# Mutational analysis of a minibinder against UPF0102 protein C4541_11815

The target is the bacterial UPF0102 protein C4541_11815.

Target sequence: MGLFNRKIGGFGEDIAEAFLKKKGYRILATNFYTPYGELDIIALEDDTLAFIEVKTRRTMKYDVPFASITEQKQKKIVRSALFYLSSCDIAFDEYRFDAVSIMFSRSGQCPNIEIIRNAFEAGEQVIL

Starting binder sequence: EEDFRKSMEELQAIFEEIEKIESEEELREMLEDLEARFEETEEEYEELKERMEELSDEEIDDYFERLIMYLWLIVALEEVYERLEELEQ

All structures and effects on binding are computed estimates, presumably reasonable but not measured.

## Helix 3, the preceding loop and helix 2

Step 1 introduces L67K and I74L. Binder L67 lies against target F11, D14 and I15, and I74 against target K7 and F11. Predicted binding is far weaker than for the starting design, which is kept. No reliable pose emerges, plausibly because lysine brings charge into a largely hydrophobic patch.

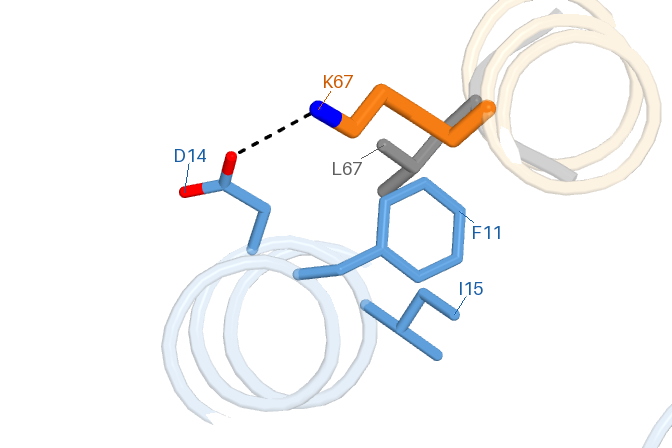
L67K beside target F11, D14 and I15, with the old side chain gray, the new one orange and target residues blue. These views use one predicted model apiece and draw its polar contacts as dashes; the text counts only contacts that most of the models share.

Step 2 pairs M52F with D57Q. Binder loop residue M52 contacts target K21, including through a backbone hydrogen bond, while D57 has no steady partner. The pair comes out ahead in the prediction and is carried forward. F52 keeps the K21 interactions and adds target E17 and A18, while Q57 grazes target K21 and K22. The ring probably covers more of the target helix, although either mutation could contribute.

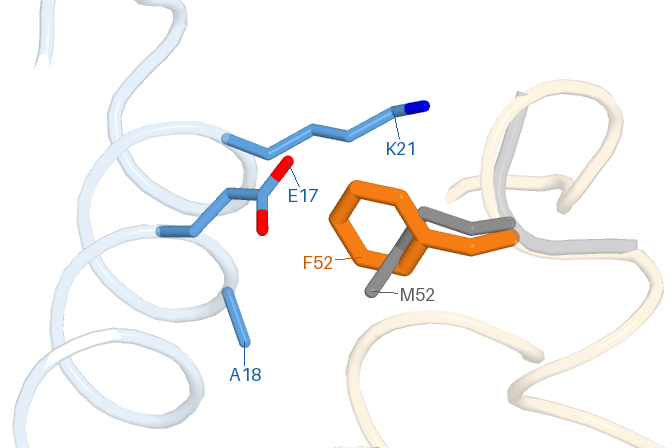
M52F with target E17, A18 and K21.

Step 3 makes I60S and Y63R, where I60 rests on target K21 and K22, and Y63 on target A18. The variant falls far behind the best design so far in the prediction. Its placement is uncertain; both mutations may remove nonpolar cover from the target helix.

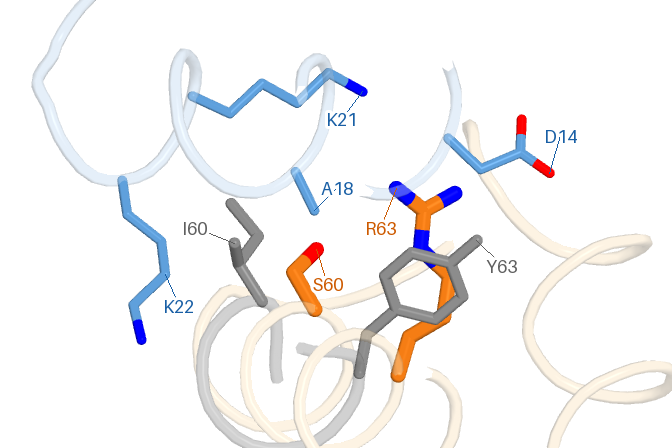
I60S and Y63R with target D14, A18, K21 and K22.

Step 4 tests F64I and W72L. F64 contacts target F19 and I113; W72 meets target F104 and R106 through G108, and hydrogen-bonds to the target Q109 backbone. The pair is predicted to be neutral and is not retained. I64 touches target A18, F19 and K22, and L72 only target G108. New interactions, including a salt bridge from binder K49 to target D14, may offset the losses.

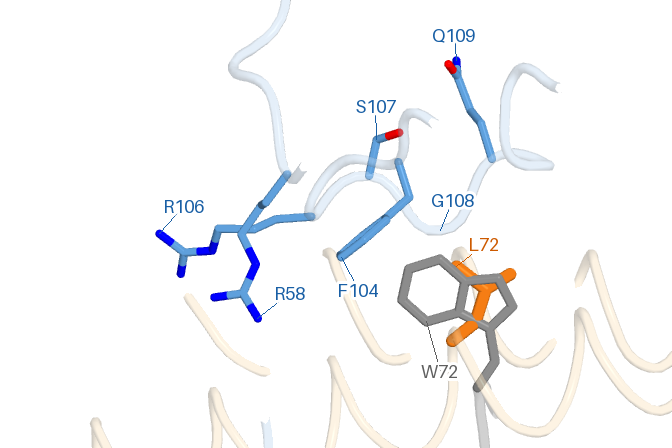
W72L with target F104 and R106 through Q109.

Step 5 combines Y45H and Y63F. Y45 grazes target D14, and Y63 covers target A18. Predicted binding is much weaker. No dependable complex is modelled, and the earlier contacts do not explain so large a loss.

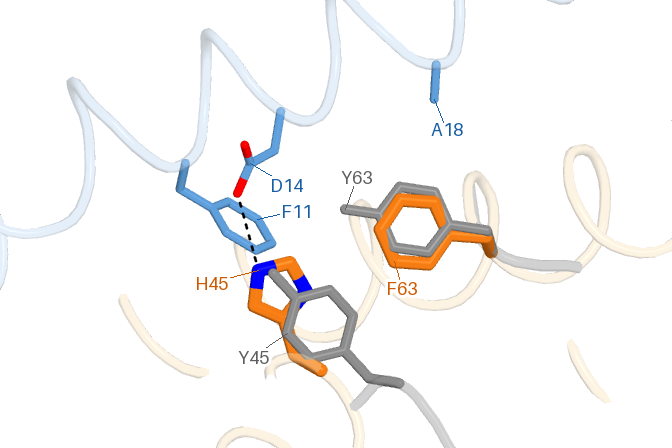
Y45H and Y63F with target F11, D14 and A18.

In step 6, L67K accompanies V75F, altering the contacts with target F11, D14 and I15 and with target F4, respectively. The combination is predicted to be strongly deleterious. The pose is again unresolved, casting suspicion on the lysine shared with step 1.

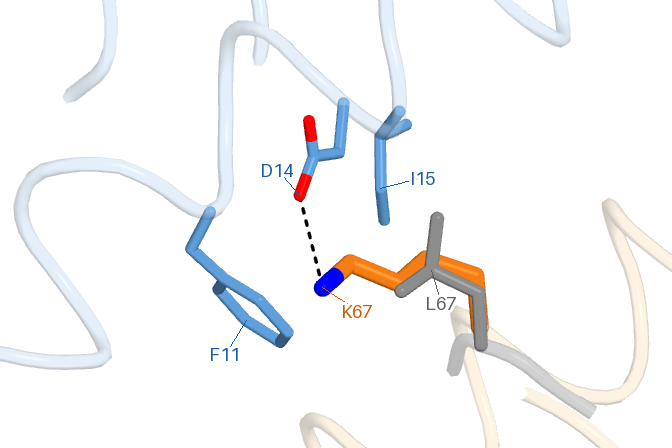
L67K with target F11, D14 and I15.

Step 7 introduces L71M and E78Q. L71 sits against target F4, F11 and F104, and E78 against target L3. Predicted binding is stronger, making this the best design so far. M71 contacts target I8, F11 and F104, Q78 stays on L3, and binder W72 gains I8, although binder V75 loosens from target F4. Flexible methionine may fit this hydrophobic surface better, but its effect is not separated from the removal of charge at position 78.

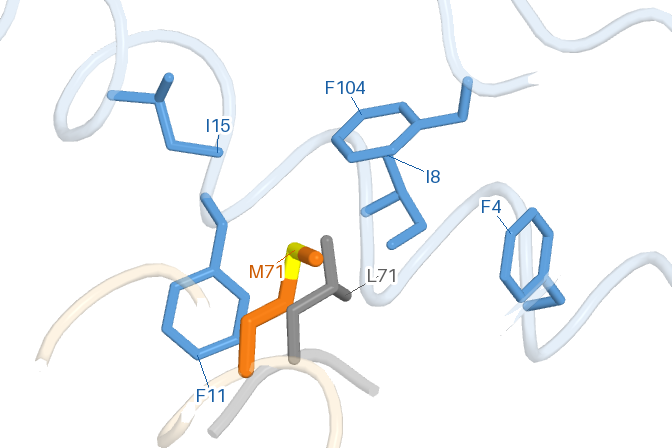
L71M with target F4, I8, F11, I15 and F104.

## The interface rim and the middle of helix 3

Step 8 makes R28Q and E79F, at positions without steady target contacts. The variant comes out far behind in the prediction. Q28 still has no partner, F79 brushes target R106, and binder M8 loses target G108 and Q109. Disturbed packing on this target loop may be responsible.

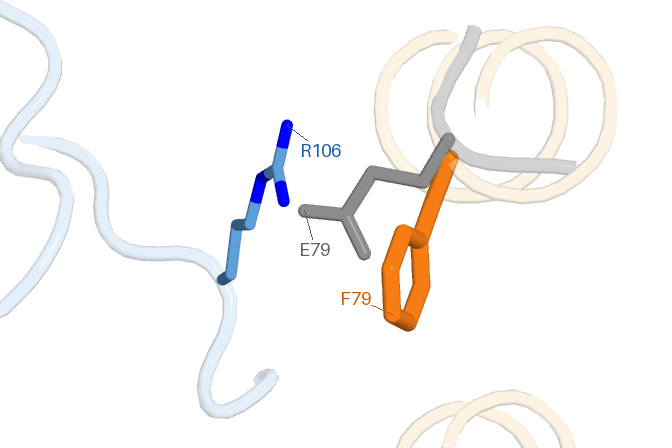
E79F near target R106, with the old binder superposed on the new pose.

Step 9 joins Q12K to Y45H. Q12 lightly touches target R106 through G108, and Y45 target D14. Predicted binding is far weaker. K12 grazes target S107 and G108, while H45 meets target F11 and binder L67 loses it. Since step 5 also contains Y45H, the histidine is a plausible cause.

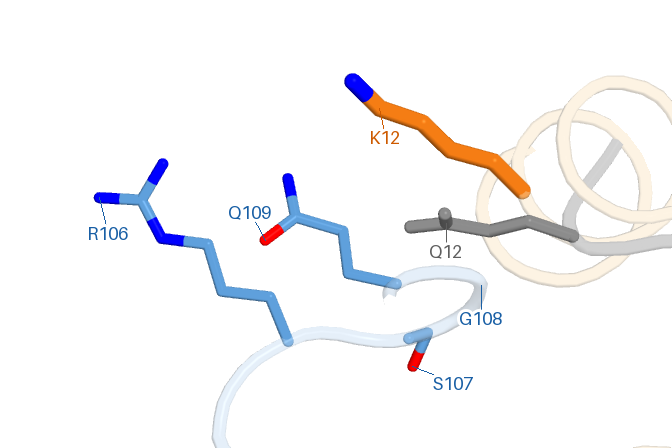
Q12K with target R106 through Q109.

Step 10 applies L67A and I74V. Both original residues contact target F11, and L67 also reaches target D14 and I15. The pair is predicted to be highly deleterious. V74 keeps its contact, but A67 only skims F11 and I15, suggesting that alanine is too short to fill the site.

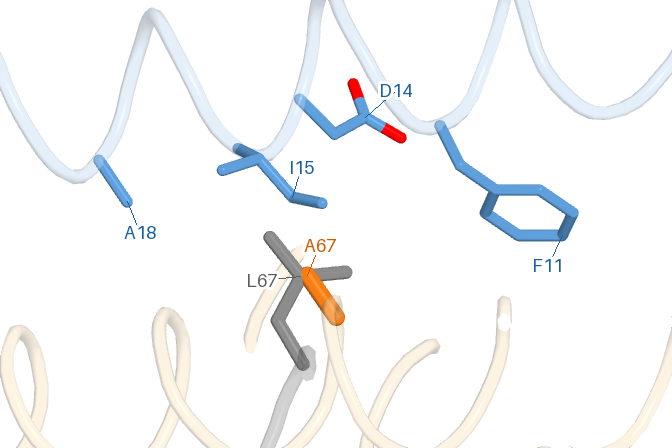
L67A with target F11, D14, I15 and A18.

Step 11 tests E19R and E79F, replacing glutamates that lack steady target partners. Predicted binding is much weaker. R19 hydrogen-bonds to the target R106 backbone and F79 makes no lasting contact, while the pose shifts and binder L67 loses target F11. As in step 8, removing negative charge may be unfavorable near target R106.

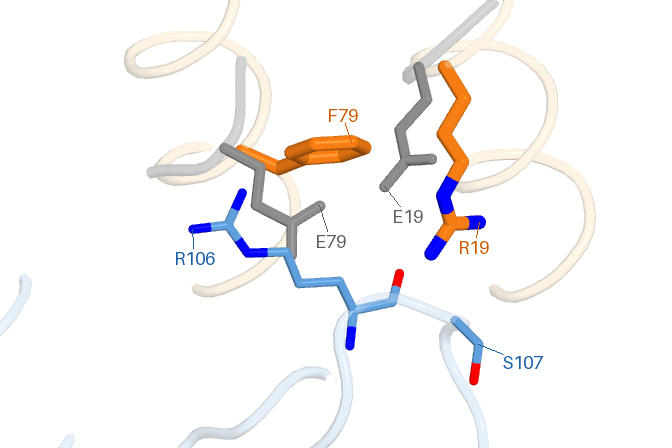
E19R and E79F near target R106 and S107, with the old binder superposed on the new pose.

Step 12 combines L67A with V75S. L67 covers target F11, D14 and I15, whereas V75 only brushes target F4. The prediction puts this variant far behind. It has no reliable pose, consistent with a need for leucine's bulk at position 67.

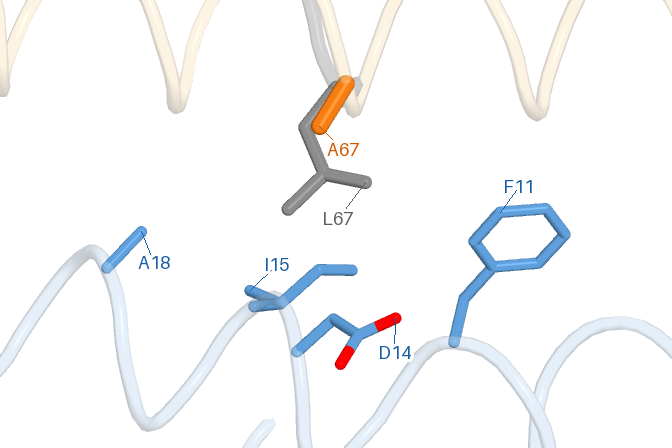
L67A superposed on the earlier pose, with target F11, D14, I15 and A18.

Step 13 introduces E16R and I68S. E16 has no steady partner, while I68 nestles against target I15 and P111. Predicted binding is far weaker. The binder cannot be placed confidently, perhaps because small, polar serine gives up that hydrophobic packing, though the charge reversal may also matter.

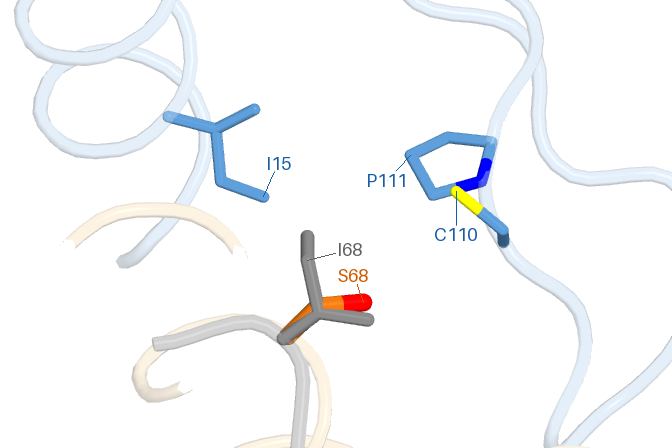
I68S superposed on the earlier pose, with target I15, C110 and P111.

## Helix 1 and the surface around target F11

Step 14 makes E16D and E53D. Of the two glutamates, only E53 touches the target, lightly, at K21. Predicted binding is essentially unchanged, and neither mutation is kept. D53 still grazes K21, and D16 forms a salt bridge with target R106, which may be too exposed to water to add much.

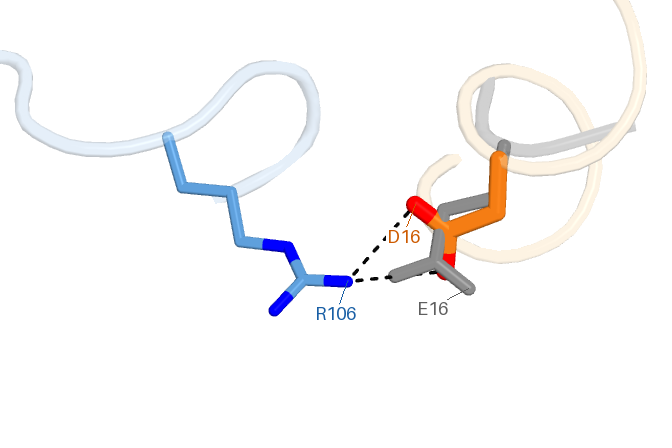
E16D with target R106.

Step 15 pairs F15L with Y70M. F15 lies on target S107 and G108, and Y70 on target F11. The mutations are predicted to be strongly deleterious together. L15 retains only S107, M70 still meets F11, and binder I68 and W72 lose target I15 and F4, respectively. Flat rings may support the surrounding packing better than these aliphatic replacements.

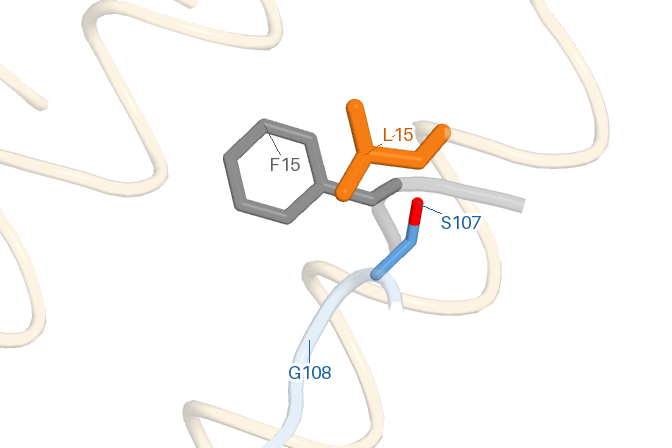
F15L with target S107 and G108.

Step 16 tests F4R and Y70E. Binder F4 brushes target C110, and Y70 rests on target F11. This variant comes out far behind in the prediction. R4 has no steady contact, and E70 remains against F11, where a carboxylate is probably a poor substitute for a ring.

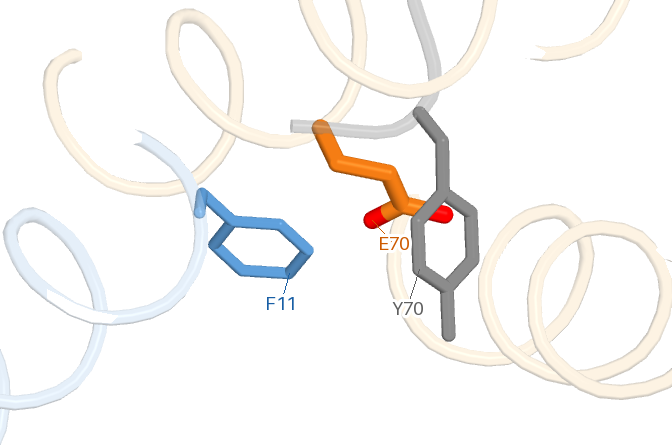
Y70E with target F11.

In step 17, E53D accompanies L67Y. E53 grazes target K21, and L67 contacts target F11, D14 and I15. Predicted binding is much weaker, and no trustworthy pose results. Because E53D is tolerated in step 14, tyrosine is the likelier cause, perhaps too bulky for a site that suits leucine.

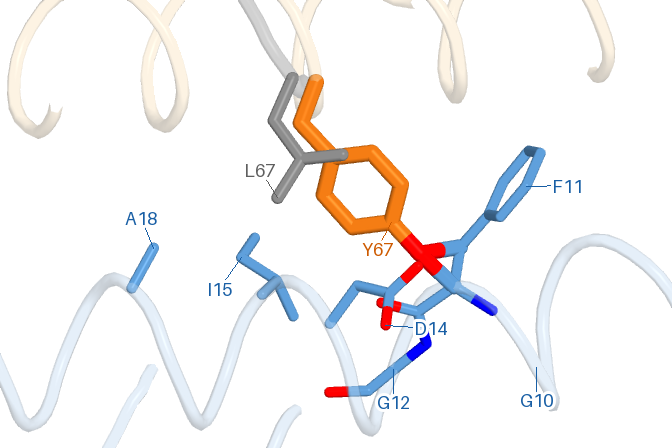
L67Y with target G10, F11, G12, D14, I15 and A18.

Step 18 combines M8K with the reversion M71L. M8 spans target G108 through C110, and M71 contacts target I8, F11 and F104. The pair is predicted to be highly deleterious. K8 keeps only C110, while L71 trades F11 for target I15. Leucine is accommodated in earlier designs, so lost loop packing at position 8 may account for much of the drop.

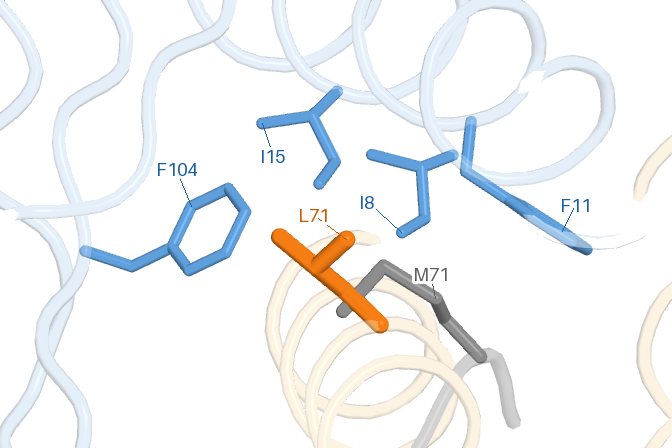
M71L with target I8, F11, I15 and F104.

Step 19 introduces Y45R and W72T. Y45 skims target D14; W72 contacts target F4, I8, F104, S107 and G108 and bonds to the target Q109 backbone. Predicted binding is weaker. In a shifted pose, R45 meets target F11 and forms a salt bridge with D14, while T72 only grazes F104 and G108. The gains apparently do not repay the lost packing.

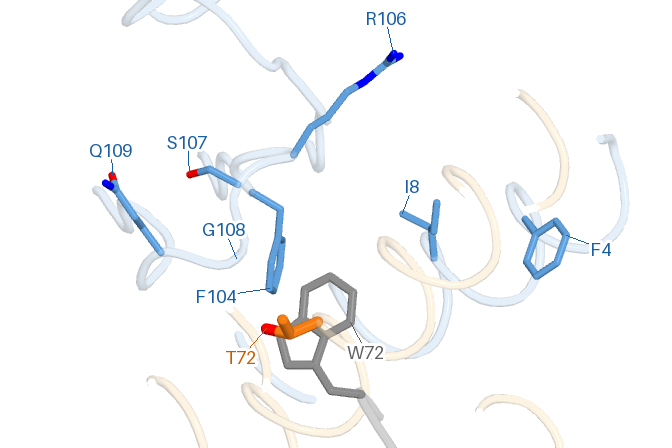
W72T with target F4, I8, F104 and R106 through Q109.

## The whole interface

The best design overall comes from step 7 and carries M52F, D57Q, L71M and E78Q. Its predicted binding is far stronger than that of the starting design, with a confidently modelled interface.

Final binder sequence: EEDFRKSMEELQAIFEEIEKIESEEELREMLEDLEARFEETEEEYEELKERFEELSQEEIDDYFERLIMYMWLIVALQEVYERLEELEQ

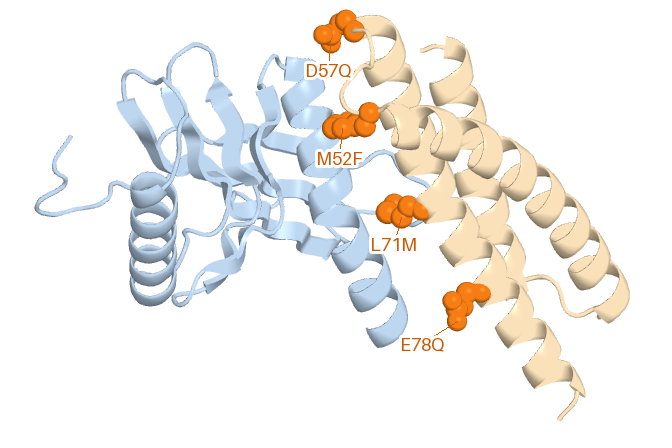
The final complex, with the target pale blue, the binder pale orange and side chains that differ from the start as orange spheres.

The predictions favor a hydrophobic face on binder helix 3: leucine at 67 against target F11 and I15, isoleucine at 68 against target I15 and P111, an aromatic ring at 70, and methionine at 71, accompanied by neutral Q78. Binder W72 links this face to the target loop around G108, although leucine is tolerated there alongside F64I. Nonpolar binder M8 and F15 cover the same loop. Along target E17 to K22, the favored binder residues are F52, I60 and Y63 for packing, with Q57 and D61 providing a backbone hydrogen bond and a salt bridge to target K22.

Because the mutations come in pairs, these individual preferences remain inferences. The predictions disfavor charged, very small or bulky aromatic residues at binder position 67, polar replacements at 8, 60, 68 and 70, and variants containing Y45H or E79F. An added salt bridge or hydrogen bond at the rim is not expected to improve binding when it costs hydrophobic packing.